Client: What surface does this antibody Fv cover on its target, a DUF3846 domain-containing protein from Bacillales?

Target: MITVLIKHPHEDVAPIQIKDTDDVTRLVGGDFEVLADDRLDGVSLLVNEDLRGVAANNFPVTTDGFLDWVYGPCVFVKADGTSLTDEDMEKIRKYLASHV

Starting Fv: VH: QVQLVESGGGVVRPGRSLRLSCAASGFTFSKYEMNWVRQAPGKGLEWVAYINKYGYRIYYRDSVKGRFTISRDDSKNTLYLQMNSLRTEDTAVYYCARAIDRFLTAWTGRKPSDVWGLGTTVTVSS VL: DIVMTQSPLSLSVTPGEPASISCRSSQSLLYQSTYILLDWYLQKPGHSPQLLIYLASNRFSGVPDRFSGSGSGTEYTLKISRVEAEDVGVYYCMQRVKFPYTFGQGTKLEIK

The two are predicted to dock like this:
């Protein structure tokens, strides 16, 4: 079990426990792809790979200078596969608040 | 069997255009990111372009940016490279390459290329 | 751009003997403080490239265990514990930390 953050469109981010990638698939509602944001070192963004342009815009993301949107639910994980720390969670909350 | 086959290479003069195709078979093409990589005669490998599986995230090497266009048609299982304003330094064998399945790298979206095409030769000479 | 520098550029090895190929990057290949995005490819004579090692040290499926990769930061090594005739070709390291992706110059391995 590891601690991650789940962010739904128009909702505050919330902590949740996962065992494996099957839990991520369930949380985002399907197969997922892995994104990163240039402003979030050490954190990966797991998003439903089939929701682009279909589900609600969640928040903007920038990867290698490419500006894009996260669509539908997003799971934030520590890239090394360990639990997000309180410091990681605060970093993610600040990152999300900067888009308001 | 998993296979990539390039076509559309040829001999052309500088300033002309070519369109390369990469026909995919034996796997679900729409689930994979793709790259073009080239190799000049007697030289090493040089990455050219990347396209994600949905076709909206695209990157080019600087020397081809504005002249080359990568695209995909998932209904035809085909990757394309439109090469305009060709220069002699574009002379190379061009390979298409498939990014590995994401399940081998659980928490990263950046993937190595596990399947490469046979290559198609482009010669740009006066 | 991240510059990848291989050494040696050519290597002649007696069958059964070890081989070692170095790859140096102009900056760290550590991505997200977690992943070393460094791969090794082999191009056999007359063939397209094939993946050997990914994430610096993971052998791709079907790659013999005589191949091993190691390294961190800006210094990486591919080792072949006992070279066989089928290992002939050109070896490339490649980074995928930043676009443009870049390869080393290649190391040609030959049998003595």
């Amino acid at each position: 079990m590891i601690t991650v953050l789940i962010k739904h469109p128009h909702e505050d981010v919330a902590p949740i426990q996962i065992k494996d990638t099957d839990d991520v698939t369930r949380l985002v509602g399907g197969d997922f792809e892995v994104l990163a944001d240039d402003r979030l070192d050490g954190v990966s963004l797991l998003v439903n790979e089939d929701l682009r342009g279909v589900a609600a815009n969640n928040f903007p993301v920038t990867t290698d200078g490419f500006l894009d949107w996260v669509y539908g639910p997003c799971v934030f994980v520590k890239a090394d596969g360990t639990s997000l720390t309180d410091e990681d969670m605060e970093k993610i909350r600040k990152y999300l608040a900067s888009h308001v | 069997q998993v296979q990539l086959v390039e076509s559309g290479g040829g001999v052309v003069r500088p300033g002309r255009s070519l369109r390369l195709s990469c026909a995919a078979s034996g796997f679900t093409f729409s689930k994979y990111e793709m790259n073009w990589v080239r190799q000049a005669p007697g030289k090493g490998l040089e990455w050219v372009a990347y396209i994600n599986k949905y076709g909206y995230r695209i990157y080019y090497r600087d020397s081809v940016k504005g002249r080359f266009t990568i695209s995909r048609d998932d209904s035809k299982n085909t990757l394309y490279l439109q090469m305009n304003s060709l220069r002699t330094e574009d002379t190379a064998v061009y390979y298409c390459a498939r990014a590995i399945d994401r399940f081998l790298t659980a928490w990263t979206g950046r993937k190595p290329s596990d399947v490469w095409g046979l290559g198609t030769t482009v010669t740009v000479s006066s | 751009d991240i510059v990848m520098t291989q050494s040696p550029l050519s290597l002649s090895v007696t069958p059964g003997e070890p081989a070692s190929i170095s790859c140096r990057s102009s900056q760290s290949l550590l991505y997200q403080s977690t992943y070393i995005l460094l791969d090794w490819y082999l191009q056999k004579p007359g063939h397209s490239p094939q993946l050997l090692i990914y994430l610096a040290s993971n052998r791709f499926s079907g790659v013999p265990d005589r191949f091993s990769g190691s390294g961190s930061g800006t210094e990486y090594t591919l080792k072949i514990s006992r070279v066989e005739a089928e290992d002939v070709g050109v070896y490339y390291c490649m980074q995928r930390v930043k676009f443009p992706y870049t390869f080393g110059q290649g190391t040609k391995l030959e049998i003595k």

Consultant: It covers several strands and neighbouring loops and helices, with both acidic and nonpolar side chains. All structures and binding outcomes here are computed, not measured. HC and LC mark the antibody's heavy and light chains, each numbered sequentially; unprefixed residues are the target's. The baseline is the best design so far.

Client: HC Lys53 forms a salt bridge with Glu49, while HC Arg57 pairs with Asp68 and lies against Phe66. I need at least baseline binding. Does HC K53Y/R57E clear that bar?

Consultant: No, it is predicted to fall far short, with no reliable pose. Removing positive charges and adding a negative one probably suits this acidic patch poorly, though the changes aren't separated.

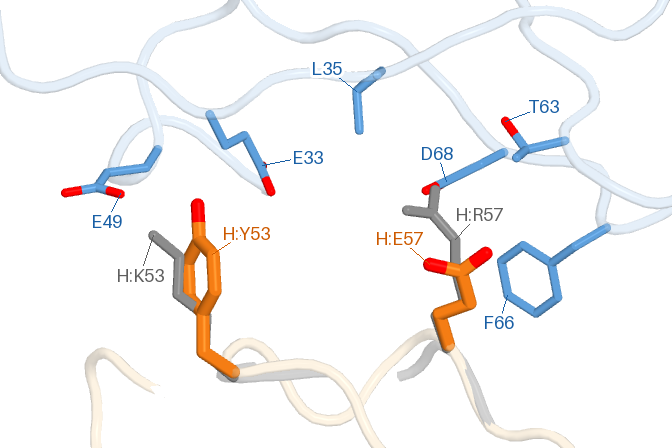
HC K53Y/R57E overlaid on the baseline pose near Glu49, Phe66 and Asp68, with old side chains gray, new ones orange and target residues blue. The close-ups each come from a single predicted structure, whose polar contacts are dashed; the text counts only contacts that most of the models share.

Client: HC Asn52 has no stable contact, and LC Thr34 rests against Ala79 and Asp80. What's the outcome of HC N52S/LC T34V?

Consultant: A predicted improvement, making this the baseline. HC Ser52 grazes Glu33 and LC Val34 meets Asp80. HC Lys53 now engages Asp31, Glu33 and the Phe32 backbone, while HC Arg102 and LC Gln32 lose hydrogen bonds. That rearrangement may help, but neither change can take sole credit.

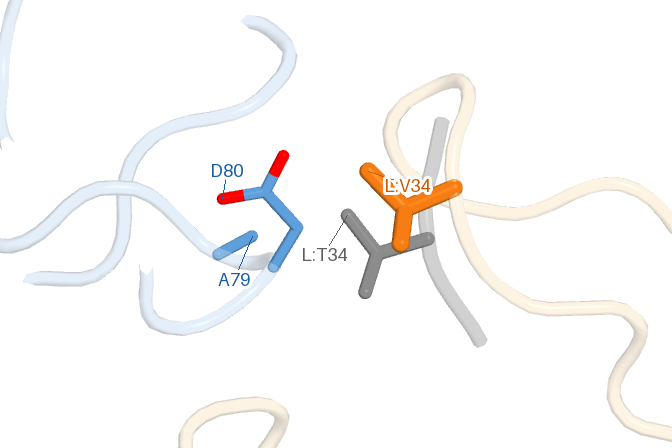
LC T34V beside Ala79 and Asp80.

Client: HC Arg57 now pairs with Glu33, Glu49 and Asp68, touches Leu35 and sits near the like-charged Arg52. Does HC R57K strengthen binding?

Consultant: No, predicted binding weakens greatly, and the pose is uncertain. Lysine keeps the charge, so arginine's broad guanidinium group may be needed to reach several carboxylates together.

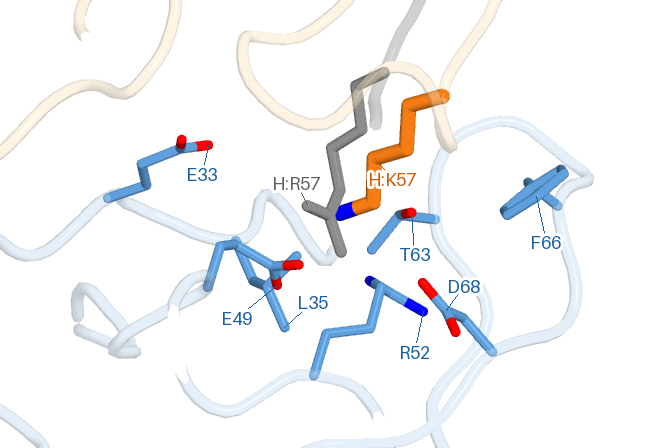
HC R57K among Glu33, Glu49 and Asp68.

Client: HC Lys31 only brushes Asp31. What's the likely effect of HC K31Y?

Consultant: A large predicted loss, without a dependable pose. So faint a contact doesn't explain it, although longer-range attraction to the acidic surface might contribute.

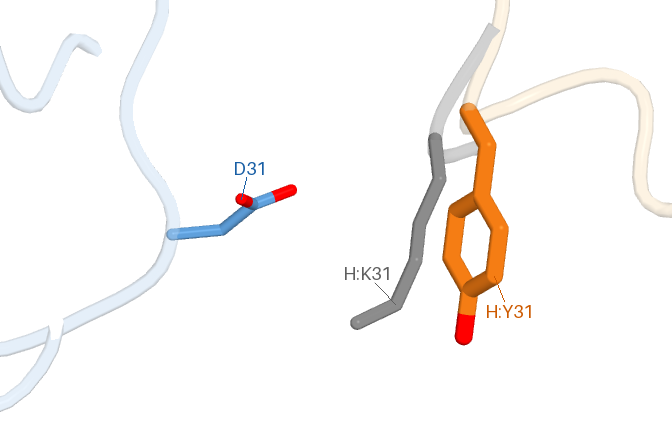
HC K31Y near the target's Asp31.

Client: LC Val34 sits against Asp80. Does LC V34R at least match the baseline?

Consultant: No, it is expected to fall far short, and no convincing pose emerges. Despite the nearby acid, this spot may favor a compact side chain over a long, charged one.

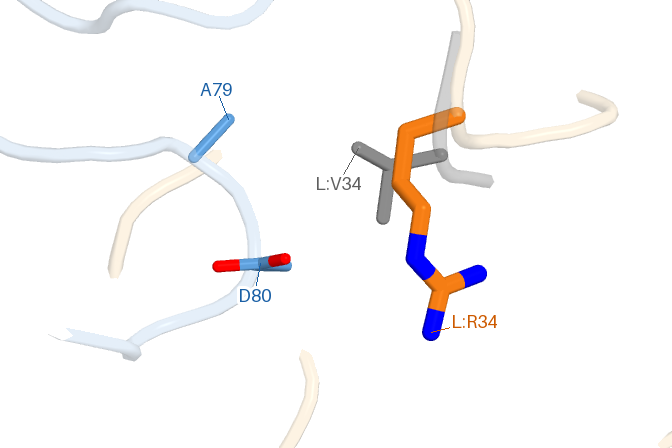
LC V34R beside Ala79 and Asp80.

Client: HC Trp107 nestles among Ile18, Thr21, Val24, Leu46, Val77 and Gly81, its backbone hydrogen-bonded to Ser44. What comes of HC W107Q?

Consultant: A large reduction in modelled binding, with no trustworthy pose. Smaller, polar glutamine presumably cannot fill this mostly hydrophobic pocket as the indole ring does.

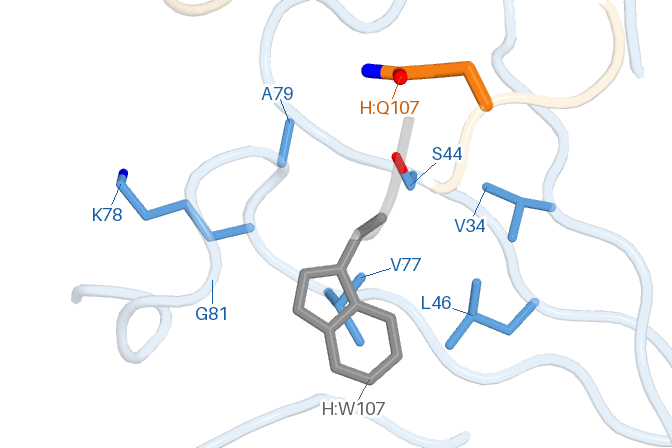
HC W107Q overlaid on the baseline pose near Ser44, Leu46 and Val77.

Client: HC Arg102 pairs with Asp31 and touches Phe32. LC Gln32 contacts Gly42 and Ala79 and hydrogen-bonds to the Val43 backbone. Does HC R102W/LC Q32W bind more strongly?

Consultant: No, computed binding is far weaker. HC Trp102 finds no lasting partner, while LC Trp32 spreads over Ala36, Asp41, Gly42, Val43 and Ala79. The extra packing apparently cannot replace the lost polar interactions, though either change could be responsible.

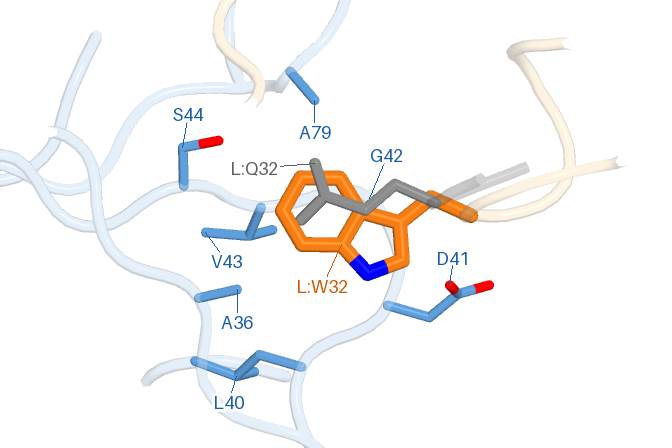
LC Q32W near Ala36, Asp41, Gly42, Val43 and Ala79.

Client: HC Ser52 grazes Glu33, and LC Tyr35 lies against Ala79, hydrogen-bonding to its backbone. What should I expect from HC S52K/LC Y35K?

Consultant: A large predicted loss. HC Lys52 gains a salt bridge with Glu33, and LC Lys35 touches Asp80 instead of Ala79. However, HC Lys53 loses Asp31, and HC Tyr54 loses Glu33 and the Asp31 backbone. Added charge may cost more than it brings when it disrupts existing contacts.

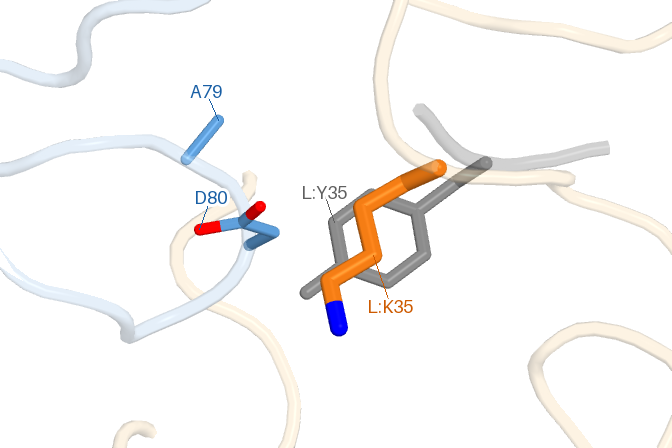
LC Y35K beside Ala79 and Asp80.

Client: Back to LC Gln32, which holds the Val43 backbone. Is the LC Q32V variant at least as good as the baseline?

Consultant: No, it is predicted to be far worse. Valine only skims Gly42 and Ala79. Both replacements here lack the hydrogen bond, suggesting that glutamine's reach and amide matter.

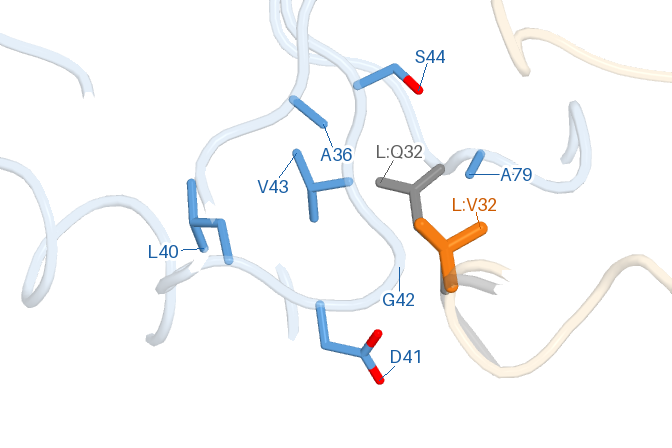
LC Q32V near Gly42, Val43 and Ala79.

Client: HC Tyr56 leans on Glu49 and Arg52. HC Tyr59 hydrogen-bonds to Asp64 and lies against it and Phe66. How does HC Y56H/Y59N turn out?

Consultant: Modelled binding drops sharply. HC His56 hydrogen-bonds to Arg52 and Asp68, but HC Asn59 hardly reaches Asp64. HC Lys53 and HC Tyr54 switch partners, and HC Glu33 approaches the target's Glu33. Lost ring packing and charge repulsion could both contribute.

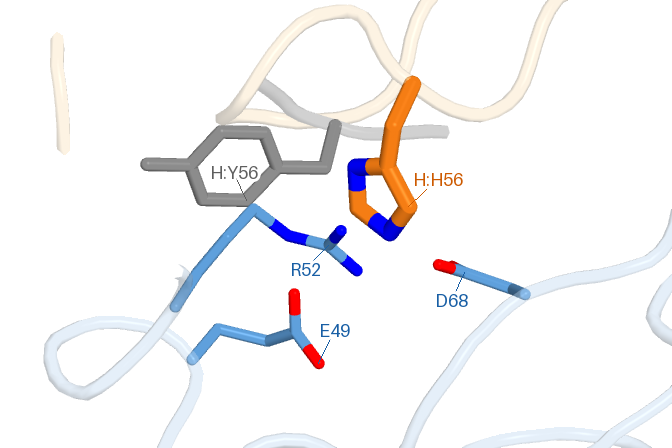
HC Y56H near Glu49, Arg52 and Asp68.

Client: HC Thr108 lightly touches Val34 and Ser44. Does HC T108I bring stronger binding?

Consultant: Yes, much stronger binding is predicted, and this becomes the baseline. Isoleucine merely brushes those residues and Ala79. LC Gln32 gains a hydrogen bond to the Gly42 backbone, while LC Tyr35 loses Ala79. A nonpolar side chain may suit the pocket's edge, but the contacts don't explain so large a gain.

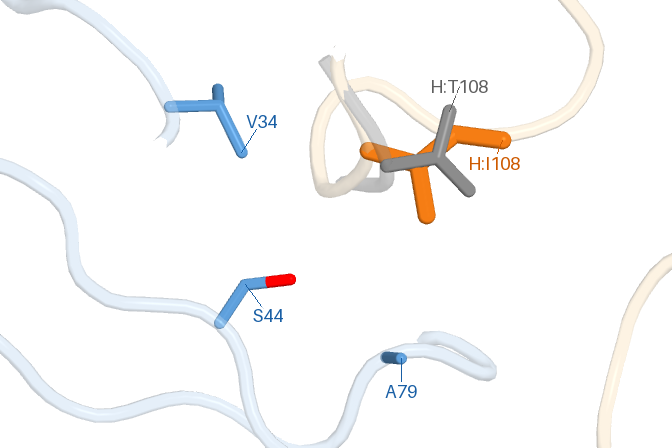
HC T108I near the target's Val34, Ser44 and Ala79.

Client: HC Tyr54 hydrogen-bonds to the Asp31 backbone and contacts Phe32, Glu33, Glu49 and Asp50. What's the likely effect of HC Y54R?

Consultant: A predicted gain, so it joins the baseline. Arginine forms a salt bridge with Asp50, lies along Glu33 and Glu49, and hydrogen-bonds through its backbone to Glu33. It probably helps by adding complementary charge while retaining some packing.

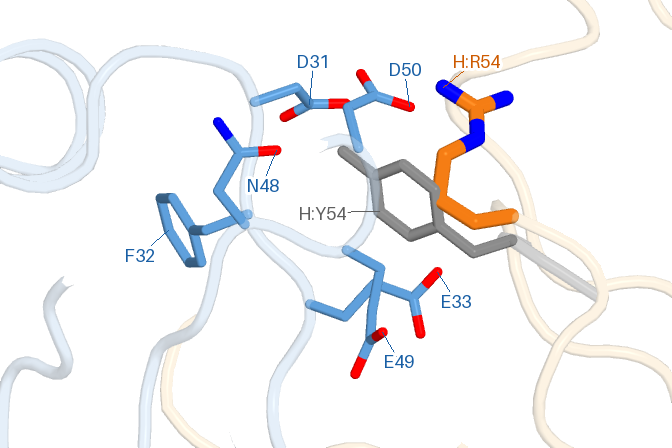
HC Y54R among Glu33, Glu49 and Asp50.

Client: LC Tyr31 just reaches Ala36. Does LC Y31M hold up to this baseline?

Consultant: No, it falls short in the prediction. Methionine makes the same glancing contact, so the contacts offer no explanation.

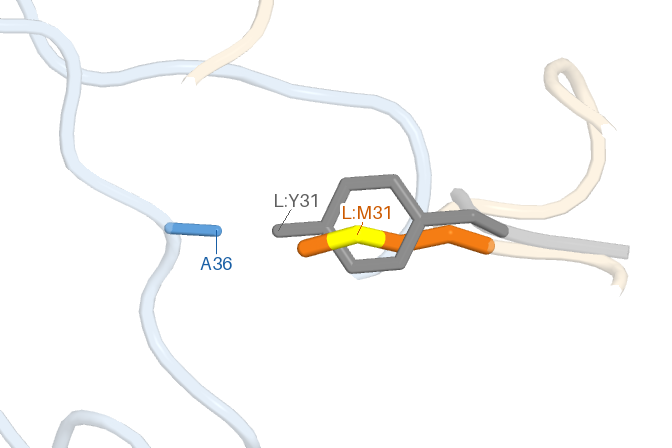
LC Y31M beside Ala36.

Client: HC Tyr59 still hydrogen-bonds to Asp64 and rests against Phe66. What's the outcome of HC Y59H?

Consultant: No meaningful shift is predicted, so tyrosine stays. Histidine touches both residues without the hydrogen bond, and HC Arg57 loses its Glu33 salt bridge. Ring packing may matter more here than the hydroxyl, which also fits the variant containing asparagine.

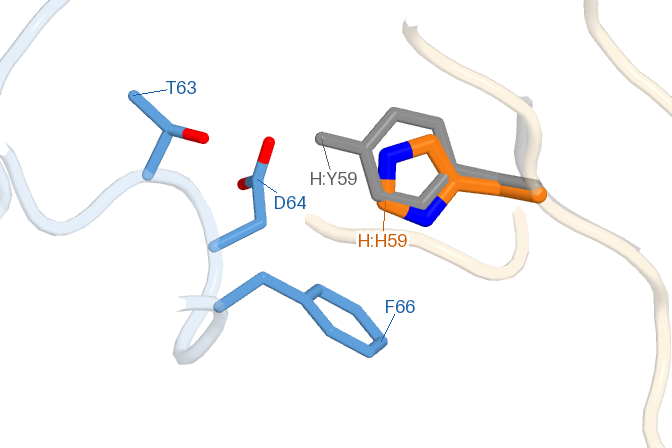
HC Y59H near Thr63, Asp64 and Phe66.

Client: HC Arg110 forms a salt bridge with Asp64. Does HC R110K tighten binding?

Consultant: No, computed binding about matches the baseline, which keeps arginine. Lysine preserves the bridge, although HC Tyr59 loses its hydrogen bond to Asp64. Either positive side chain seems adequate here.

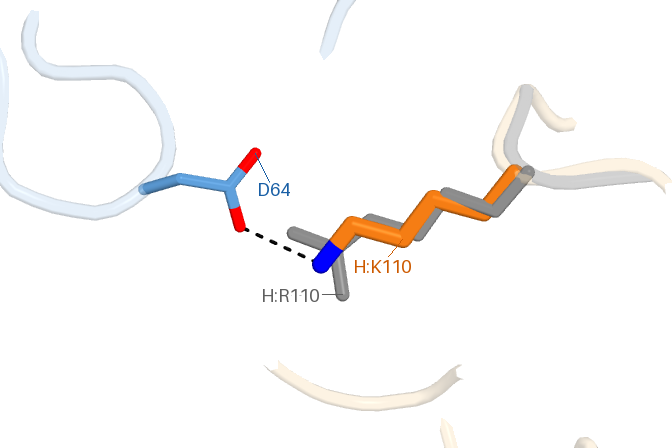
HC R110K beside Asp64.

Client: LC Tyr101 makes no consistent target contact. What is LC Y101F likely to do?

Consultant: No real change is expected, and the baseline stays. Phenylalanine doesn't engage the target either, so the hydroxyl appears dispensable.

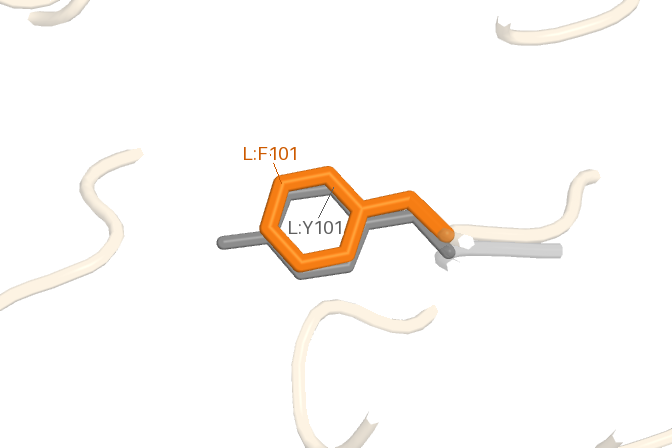
LC Y101F, with no target residue close enough to draw.

Client: HC Arg57 still bridges Glu33, Glu49 and Asp68. Does HC R57S reach the baseline's level?

Consultant: No, it is predicted to fall far below. Serine makes no lasting contact, presumably being too short and uncharged. HC Lys53 gains a backbone hydrogen bond to Glu33 and LC Val34 meets Ala79, apparently without compensating.

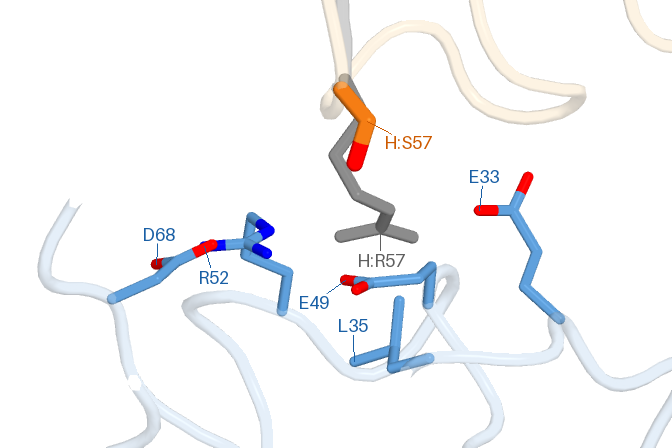
HC R57S near Glu33, Glu49 and Asp68.

Client: Which design is best overall?

Consultant: The one carrying HC N52S/Y54R/T108I and LC T34V. It is predicted to bind far better than the start, with a confidently modelled interface.

Its sequence: VH: QVQLVESGGGVVRPGRSLRLSCAASGFTFSKYEMNWVRQAPGKGLEWVAYISKRGYRIYYRDSVKGRFTISRDDSKNTLYLQMNSLRTEDTAVYYCARAIDRFLTAWIGRKPSDVWGLGTTVTVSS VL: DIVMTQSPLSLSVTPGEPASISCRSSQSLLYQSVYILLDWYLQKPGHSPQLLIYLASNRFSGVPDRFSGSGSGTEYTLKISRVEAEDVGVYYCMQRVKFPYTFGQGTKLEIK

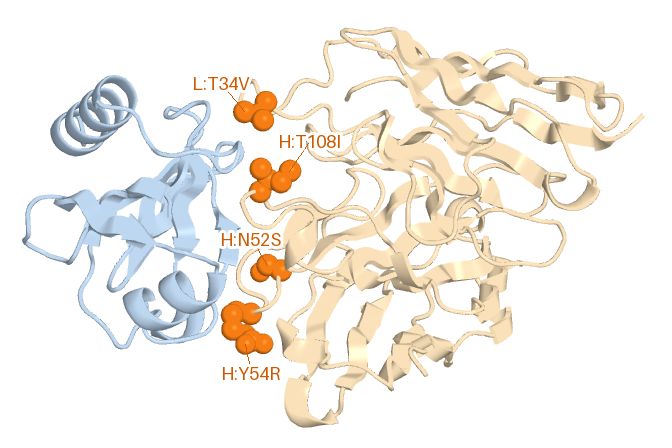
The final complex, target pale blue and binder pale orange, with side chains that differ from the start as orange spheres.

Client: What does this target want from a binder?

Consultant: The predictions favor a hydrophobic anchor alongside well-placed positive charges. In CDR-H3, HC Trp107 fills the pocket around Leu46 and Val77, with isoleucine preferred to threonine at HC 108. In CDR-H2, HC Arg57 spans Glu33, Glu49 and Asp68, HC Lys53 pairs with Asp31, and HC Arg54 with Asp50. Near Asp64 there is more latitude: tyrosine or histidine at HC 59, arginine or lysine at HC 110. In CDR-L1, they favor LC Gln32 for backbone hydrogen bonds and a compact residue at LC 34.

They argue against shrinking the anchor, replacing HC Arg57 even with lysine, or adding positive charge simply because an acid is nearby. They also favor keeping HC Lys31 and LC Tyr31, since a faint contact doesn't make a residue safe to change.